The target was 6-hydroxymethyl-7,8-dihydropterin pyrophosphokinase from Thermoproteaceae.

Target sequence: MWLTDPLEWQYIYTLAKSLLPGLSFHRDEEAAELASRLGGLPIGKLREFDWTRPVIYMPPFKRIAEGTVVVAVEGRTAKKLAGLGVRPHVVVTDLDFEPDYIDIGLIAVVHAHGDNIDRLAEYARGLRIYTVQTPPRPNTYNVGGFTDGDRAIYLAIAMGAREIIVSGFYPEEPIKRNDEVKRRKLALAKALIKRLSSRALLNMI

Starting minibinder sequence: MRRRFSFSFFGDDSDSEMDRLLRRFQDSDYKNYDEEVEDLEKIFFLGDEAIKRRPRSSFDEEDWQKVFREADDEEERRR

This is the structural model for those sequences.
């Protein structure tokens, strides 16, 4: 099911293919097919939360704020929140950082793509919703987004949010100038998040 | 060896302007991060404007799957 405009997905994926070497559509299709077979909860389970003012935590974060639903980007963020006495409702992840902690949330929104095919089945036990970066297969959703952080914002908007609290930094600014690919990924994510400010009020803390 | 990327995904003048902006972005040696982000914002703006002129029903999933599969195959041959 499309939770973003397919034309928007088309040009964002085109941009990603042109700027980021190693992105494989064939492997992204393979990941989407596996996610479809694993099967997750219907998206309606996420709509049961109160999305009037979500709070999204991105690594690293420093500030806690009250929100109507708590979203953690990555398992390590869910772990840190739990240590501070805050239990997330939703964890948004591609299984890359401390995926053992994604069940701290009530539902894990797991992104399936070419680089995590071998981990999808390993972490399938629990309440899951699968996102993909191809045209969606049955039981999967294309929410849009580029990184877990900006995808969490796309997800909140798709759930009807018009005001979103974001606690944490954009993807880290590059410290080393010799890693051009990481710098481009960071710049793409930051530009995409800035663009989303036209669709919802983003309160960055 | 640096290869220029050229797209004609939207089939109008914004595709041509998008191609020029992408080439400039790929060729640029940005001295700071904010300038790189500003150019990406222009790219996103052009894409958003082009989408406004196209109905969602113009999206052909099979065409774009073929385009992206072919892009993968071409990248593999360049290896």
């Amino acid at each position: 099911m499309w939770l973003t405009d397919p034309l928007e997905w088309q040009y964002i994926y085109t941009l990603a293919k042109s700027l980021l070497p190693g992105l494989s559509f064939h492997r992204d299709e393979e990941a989407a097919e596996l996610a479809s077979r694993l099967g997750g909860l219907p998206i309606g389970k996420l709509r049961e939360f109160d999305w009037t003012r979500p709070v999204i935590y991105m690594p690293p974060f420093k500030r806690i704020a009250e929100g109507t639903v708590v979203v953690a980007v990555e398992g390590r963020t869910a772990k840190k929140l739990a240590g501070l006495g805050v239990r997330p409702h939703v964890v948004v992840t591609d299984l890359d950082f401390e995926p053992d902690y994604i069940d701290i949330g009530l539902i894990a929104v797991v992104h399936a793509h070419g680089d995590n095919i071998d981990r999808l089945a390993e972490y399938a036990r629990g309440l899951r919703i699968y996102t993909v970066q191809t045209p969606p297969r049955p039981n999967t959703y294309n929410v849009g987004g580029f990184t877990d952080g900006d995808r969490a914002i796309y997800l909140a908007i798709a759930m009807g949010a018009r005001e979103i609290i974001v606690s944490g930094f954009y993807p880290e600014e590059p410290i080393k100038r010799n890693d051009e690919v990481k710098r481009r990924k960071l710049a793409l994510a930051k530009a995409l998040i800035k663009r989303l400010s036209s669709r919802a009020l983003l309160n960055m803390i | 060896m640096r290869r220029r990327f050229s797209f004609s995904f939207f089939g109008d003048d914004s595709d041509s302007e998008m191609d020029r902006l992408l080439r400039r972005f790929q060729d640029s040696d940005y001295k700071n991060y904010d300038e790189e982000v500003e150019d990406l914002e222009k790219i996103f703006f052009l894409g958003d404007e082009a989408i406004k002129r196209r109905p969602r029903s113009s999206f052909d999933e099979e065409d774009w799957q073929k385009v992206f599969r072919e892009a993968d195959d071409e990248e593999e041959r360049r290896r």

All structures and effects on binding were computed, and none was tested experimentally.

## Mutant 1: K31E/E41N

In the starting binder, loop residue K31 made no lasting target contact, while E41 in helix 2 packed against target K194 and formed a salt bridge with it. Our model suggested that K31E/E41N hindered recognition of the target, so the starting design remained the current lead. E31 stayed clear of the target, and N41 still touched K194 but could not pair with its charge. The lost salt bridge was the likelier cause, although neither substitution was tried alone.

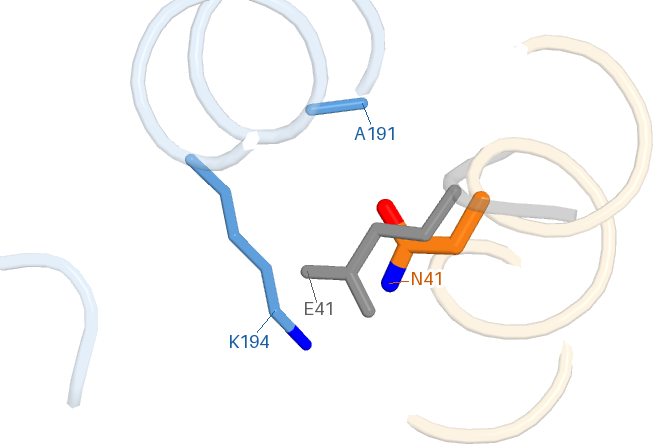
E41N near target A191 and K194, with the old side chain in gray, the new one in orange and target residues in blue. Dashes in these pictures mark polar contacts in a single prediction; the description keeps to bonds found in a majority of the models.

## Mutant 2: F25L

Binder F25, in helix 1, lay against target L19 and R184. As far as predicted binding went, F25L was beneficial, and this mutant became the current lead. L25 kept the L19 contact and made a backbone hydrogen bond to R184, while binder L22 reached target S18. The smaller hydrophobic side chain may have let helix 1 settle more closely.

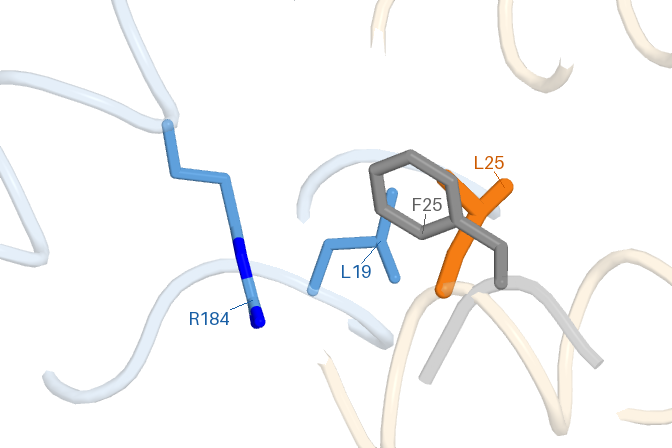
F25L beside target L19 and R184.

## Mutant 3: L40S

Binder L40, in helix 2, rested on target A187, L188 and A191. Placing serine there greatly weakened predicted binding, and the substitution was discarded. The mutant could not be positioned reliably on the target, so its contacts were unknown. A small polar side chain probably could not replace leucine on this nonpolar patch.

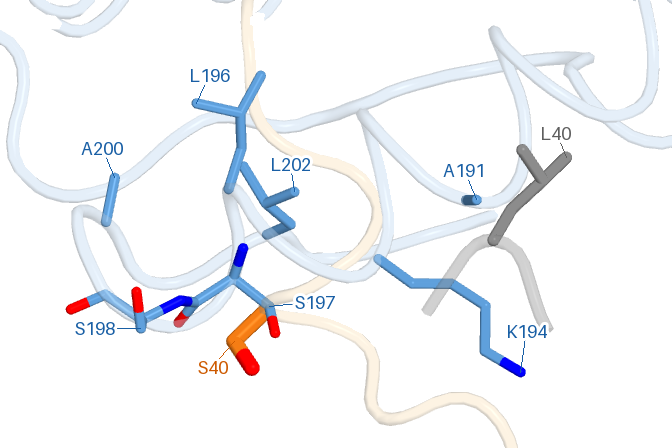
L40S superimposed on the current lead's pose, with target residues including A191, K194 and L196.

## Mutant 4: V37I/W64M

Binder V37, in helix 2, touched target A187, K190 and A191, and W64, in helix 3, packed against and hydrogen-bonded to target Q10. When the binder took on V37I/W64M, the result was an improvement in predicted binding, and both substitutions joined F25L in the current lead.

I37 retained the A187 and K190 contacts. M64 gave up the hydrogen bond but spread across target W9, Q10, F25 and P135. Elsewhere, binder F44 gained contact with target L188, though losses included the salt bridge from binder E36 to target R184. Flexible methionine may have fitted this largely nonpolar surface better than a rigid indole, but its contribution could not be separated from that of V37I.

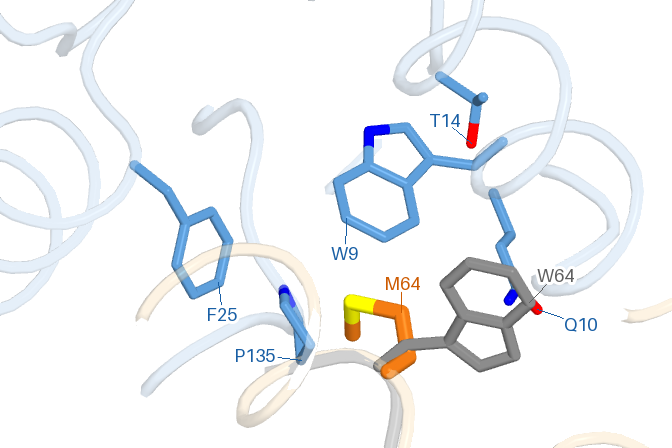
W64M among target W9, Q10, T14, F25 and P135.

## Mutant 5: F68Q

Binder F68, in helix 3, contacted target W9, Y13, T14, K17 and F25. Our model suggested that F68Q had little effect on recognition, and the current lead was retained. Q68 still packed against target Y13 and F25 and added a hydrogen bond to T14, which may have offset the lost packing.

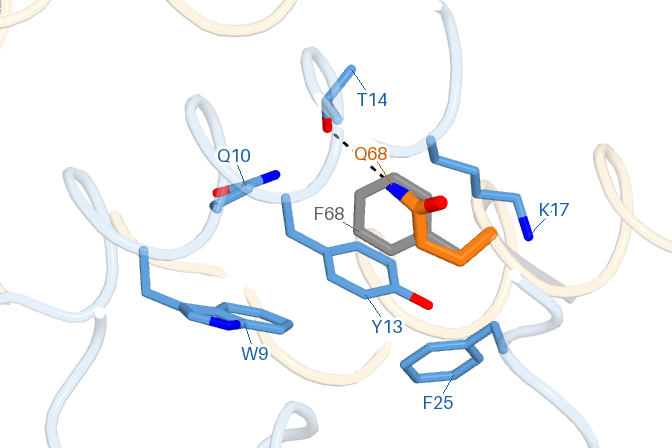
F68Q with target residues including Y13, T14 and F25.

## Mutant 6: D73E

Binder D73, in helix 3, had no persistent contact with the target. For predicted binding, D73E was neutral, and it was not kept. E73 likewise found no stable partner, although binder R56 touched target P6. Lengthening a peripheral side chain without altering its charge presumably changed little.

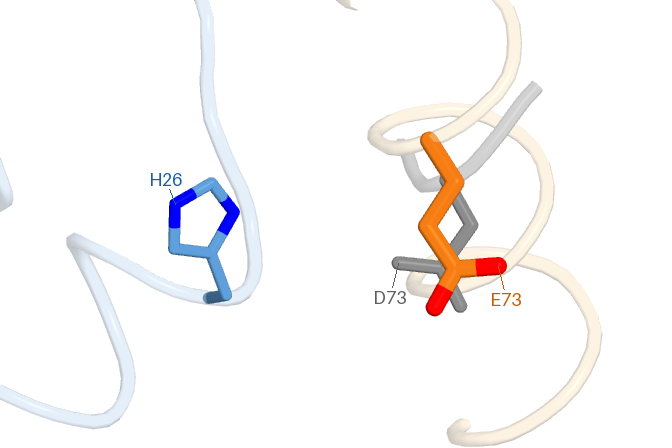
D73E near target H26.

## Mutant 7: Q65R

Binder Q65, in helix 3, leaned on target F25. Introducing arginine left computed binding much as it was, and the current lead stood. R65 added contact with target P135 and a salt bridge to target E29. Binder R56 also met target P6, while binder F44 parted from target L188. The new salt bridge may have barely repaid the cost of desolvating and ordering a long side chain.

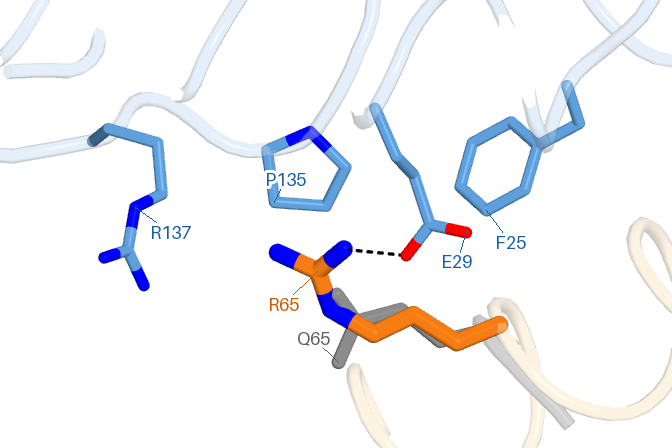
Q65R with target F25, E29, P135 and R137.

## Mutant 8: R69H

Binder R69, in helix 3, touched target F25 and formed a salt bridge with target E29. Giving the binder R69H produced essentially no change in predicted binding, so arginine stayed. H69 packed against target F25, H26 and E29 and hydrogen-bonded to E29, which plausibly compensated for the salt bridge.

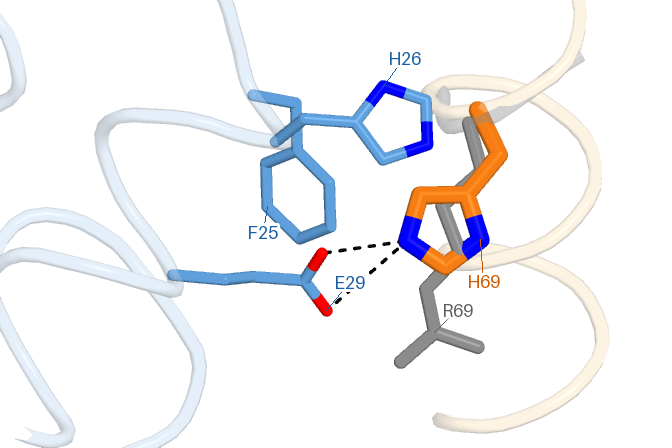
R69H beside target F25, H26 and E29.

## Mutant 9: E41K/E61D

Binder E41 was paired with target K194, and E61, in helix 3, lay against target P135. According to our model, E41K/E61D hindered recognition, and neither substitution was kept. D61 preserved the P135 contact, whereas K41 put a positive charge next to K194. Binder Y33 also lost contact with target L186. Together with mutant 1, this suggested a preference for an acid at position 41, though both mutants carried a second substitution.

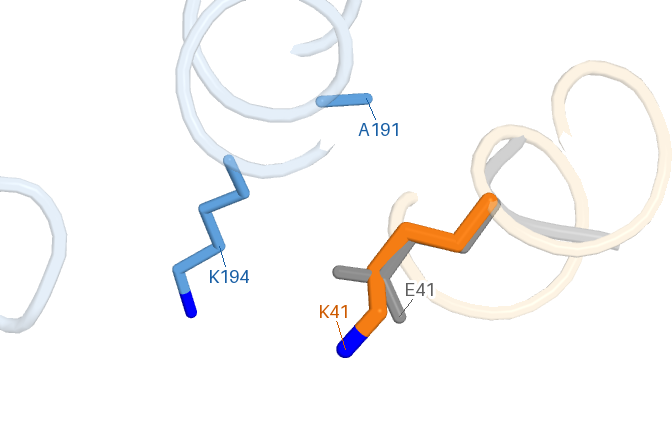
E41K near target A191 and K194.

## Mutant 10: Y33E/I51V

In binder helix 2, Y33 contacted target R183, L186, A187 and K190 and hydrogen-bonded to the A187 backbone, while I51 touched target L7, E8 and Y11. In terms of predicted binding, Y33E/I51V was beneficial, and both substitutions entered the current lead.

E33 formed a salt bridge with target K190, packed against target I175 and hydrogen-bonded to its backbone. V51 kept the isoleucine's partners and added target D5. Binder I37 and R56 regained target A191 and P6, respectively, while binder E41 lost its packing against target K194. Either the new charge pair or a better fit of the smaller valine could have accounted for the gain.

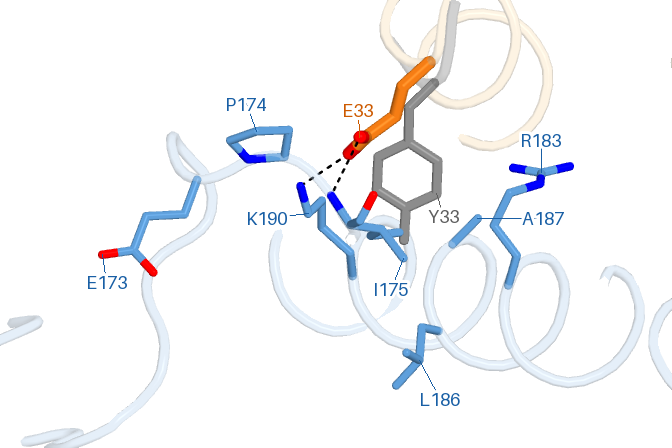
Y33E with target residues including I175, R183, A187 and K190.

## Mutant 11: Q26R/E61Y

Binder Q26, in helix 1, made a backbone hydrogen bond to target R184, and binder E61 touched target P135. Introducing Q26R/E61Y weakened modeled binding, and the pair was dropped. Both contacts survived, and new hydrogen bonds joined R26 to target S18 and Y61 to target W2. However, binder D48 lost its salt bridge to target R199, and binder V51 parted from target D5 and E8. These losses may have outweighed the gains, but could not be assigned to either substitution.

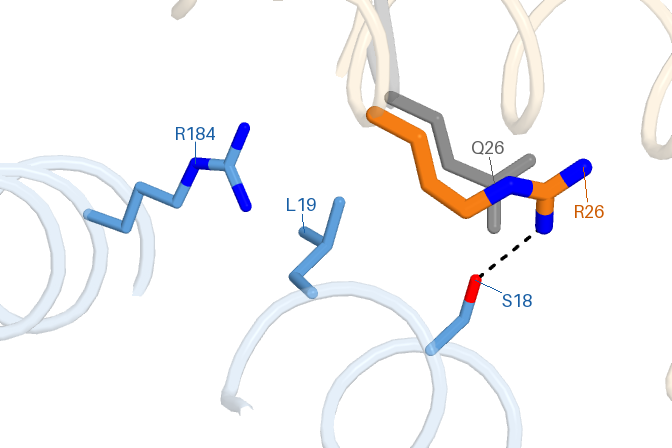
Q26R beside target S18, L19 and R184.

## Mutant 12: P55I/E75N

Binder P55, in a loop, only grazed target L7, and E75, in helix 3, had marginal contact with target G22 and L23. With P55I/E75N in the binder, the result was a large loss of predicted binding, and the current lead was retained. I55 held no lasting contact, and N75 merely brushed target K17. Binder V51 lost target D5 and E8, and binder R56 lost target P6. The contacts did not explain so large an effect. Proline may have shaped the loop, or glutamate may have offered longer-range attraction to K17.

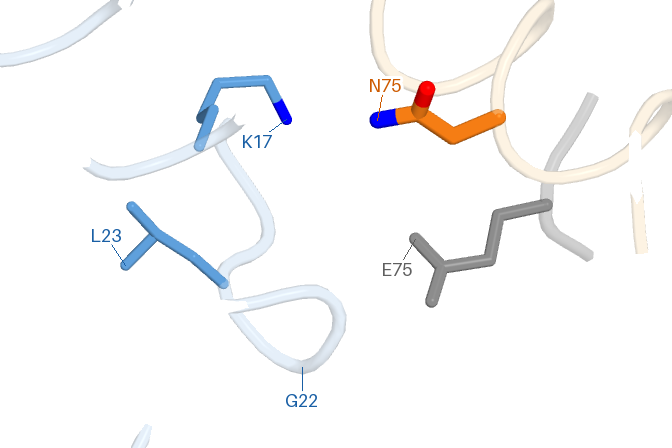
E75N near target K17, G22 and L23.

## Mutant 13: E33Y

This substitution restored the starting tyrosine where binder E33 engaged target I175 and K190. Our model suggested that E33Y did not appreciably affect recognition, and glutamate was kept. Y33 returned to target R183, L186 and A187, again hydrogen-bonding to the A187 backbone. The two side chains apparently offered comparable interactions, which pointed to I51V as the likelier source of the gain in mutant 10.

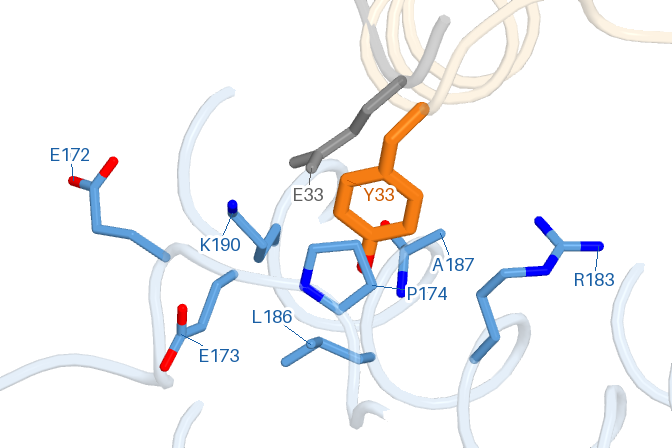
E33Y with target residues including R183, L186, A187 and K190.

## Mutant 14: M1Q/R54L

Binder M1, at the N terminus, scarcely reached target R184, and loop residue R54 lay against target L7. As far as expected binding went, M1Q/R54L was neutral, and it was not carried forward. Q1 had no stable partner, and L54 maintained the L7 contact. That contact probably needed only an aliphatic surface, which both arginine and leucine supplied.

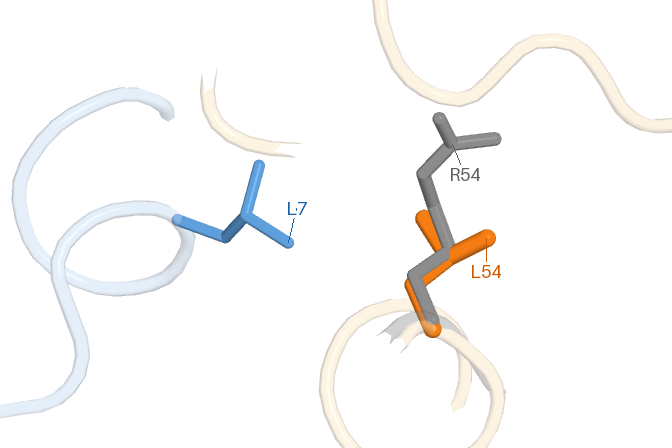
R54L beside target L7.

## Mutant 15: M18Q/E33K

Binder M18, in helix 1, lightly touched target Y11, while binder E33 hydrogen-bonded to target I175 and paired with target K190. Introducing M18Q/E33K weakened predicted binding, leaving the current lead in place. Q18 remained marginal, but K33 lost both partners and lay against positively charged target R183. The backbone hydrogen bond from binder Q26 to target R184 also disappeared. Since glutamate and tyrosine were both tolerated at position 33, repulsion was a plausible cause, though a contribution from M18Q was not excluded.

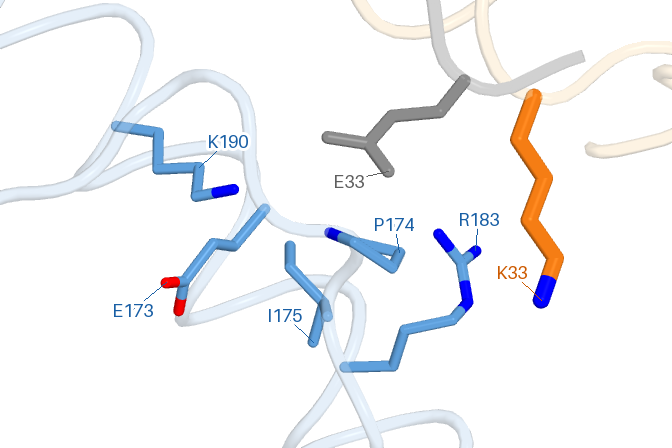
E33K with target residues including I175, R183 and K190.

## Mutant 16: F59L/F68E

Binder loop residue F59 nestled among target W2, P6, L7, W9 and Q10, and binder F68 covered target W9, Y13, T14, K17 and F25. When the binder took on F59L/F68E, predicted binding declined, and the pair was rejected. L59 made no persistent contact, while E68 kept only target F25 and sat near the like charge of target E29. Binder F44 also lost its packing against target Y11. Because glutamine had been tolerated at position 68, lost packing at 59 or the new negative charge seemed likelier causes than removal of the F68 ring alone.

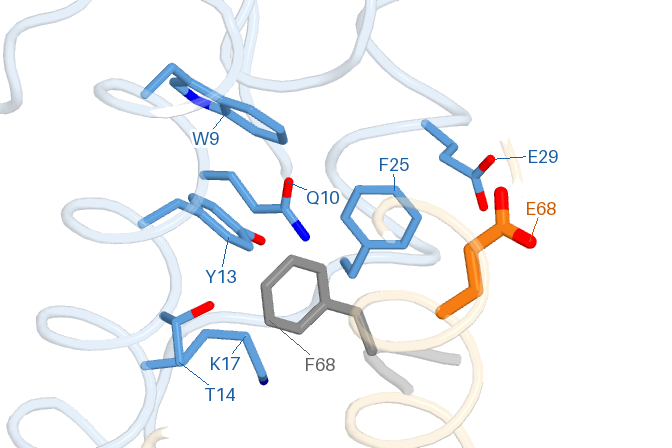
F68E with target residues including Y13, F25 and E29.

## Final design and interface preferences

The best design was mutant 10, which carried F25L/Y33E/V37I/I51V/W64M and was predicted to bind far better than the starting design.

Final sequence: MRRRFSFSFFGDDSDSEMDRLLRRLQDSDYKNEDEEIEDLEKIFFLGDEAVKRRPRSSFDEEDMQKVFREADDEEERRR

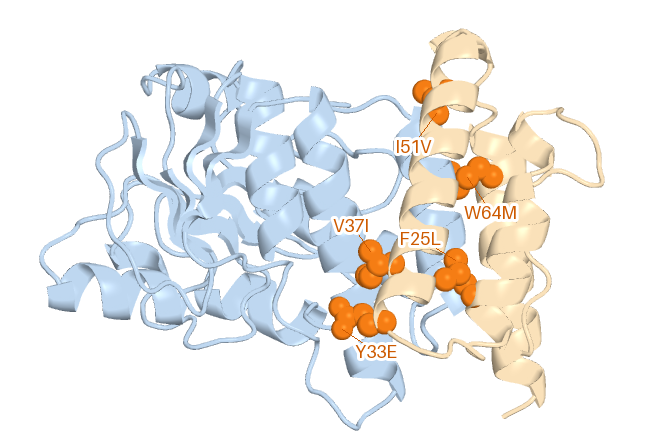
The final complex, with the target in pale blue, the binder in pale orange and side chains that differ from the start as orange spheres.

The predictions favored hydrophobic side chains along binder helix 2. I37, L40 and F44 covered the target surface around A187, L188 and A191, with the clearest evidence for leucine at 40, and compact V51 suited target L7 and Y11. They also favored leucine at binder position 25 against target L19 and, on evidence from paired substitutions, phenylalanine at 59 and methionine at 64 near target W9 and Q10.

Acidic binder residues complemented the target's basic helix: E33 met K190, E36 met R183, E41 met K194, and D48 met R195 and R199. Tyrosine served about equally well at 33. Binder D72 engaged target K17 and the backbone of target F25 and H26, although, like E36, F44 and D48, it was never varied. Binder positions 54, 65, 68, 69 and 73 each tolerated an alternative without predicted gain.

The predictions disfavored a small polar residue at binder position 40. Less certainly, because the substitutions came in pairs, they argued against removing the acid at 41, placing lysine at 33, and introducing Q26R/E61Y, F59L/F68E or especially P55I/E75N. An added hydrogen bond or salt bridge did not by itself ensure better predicted binding.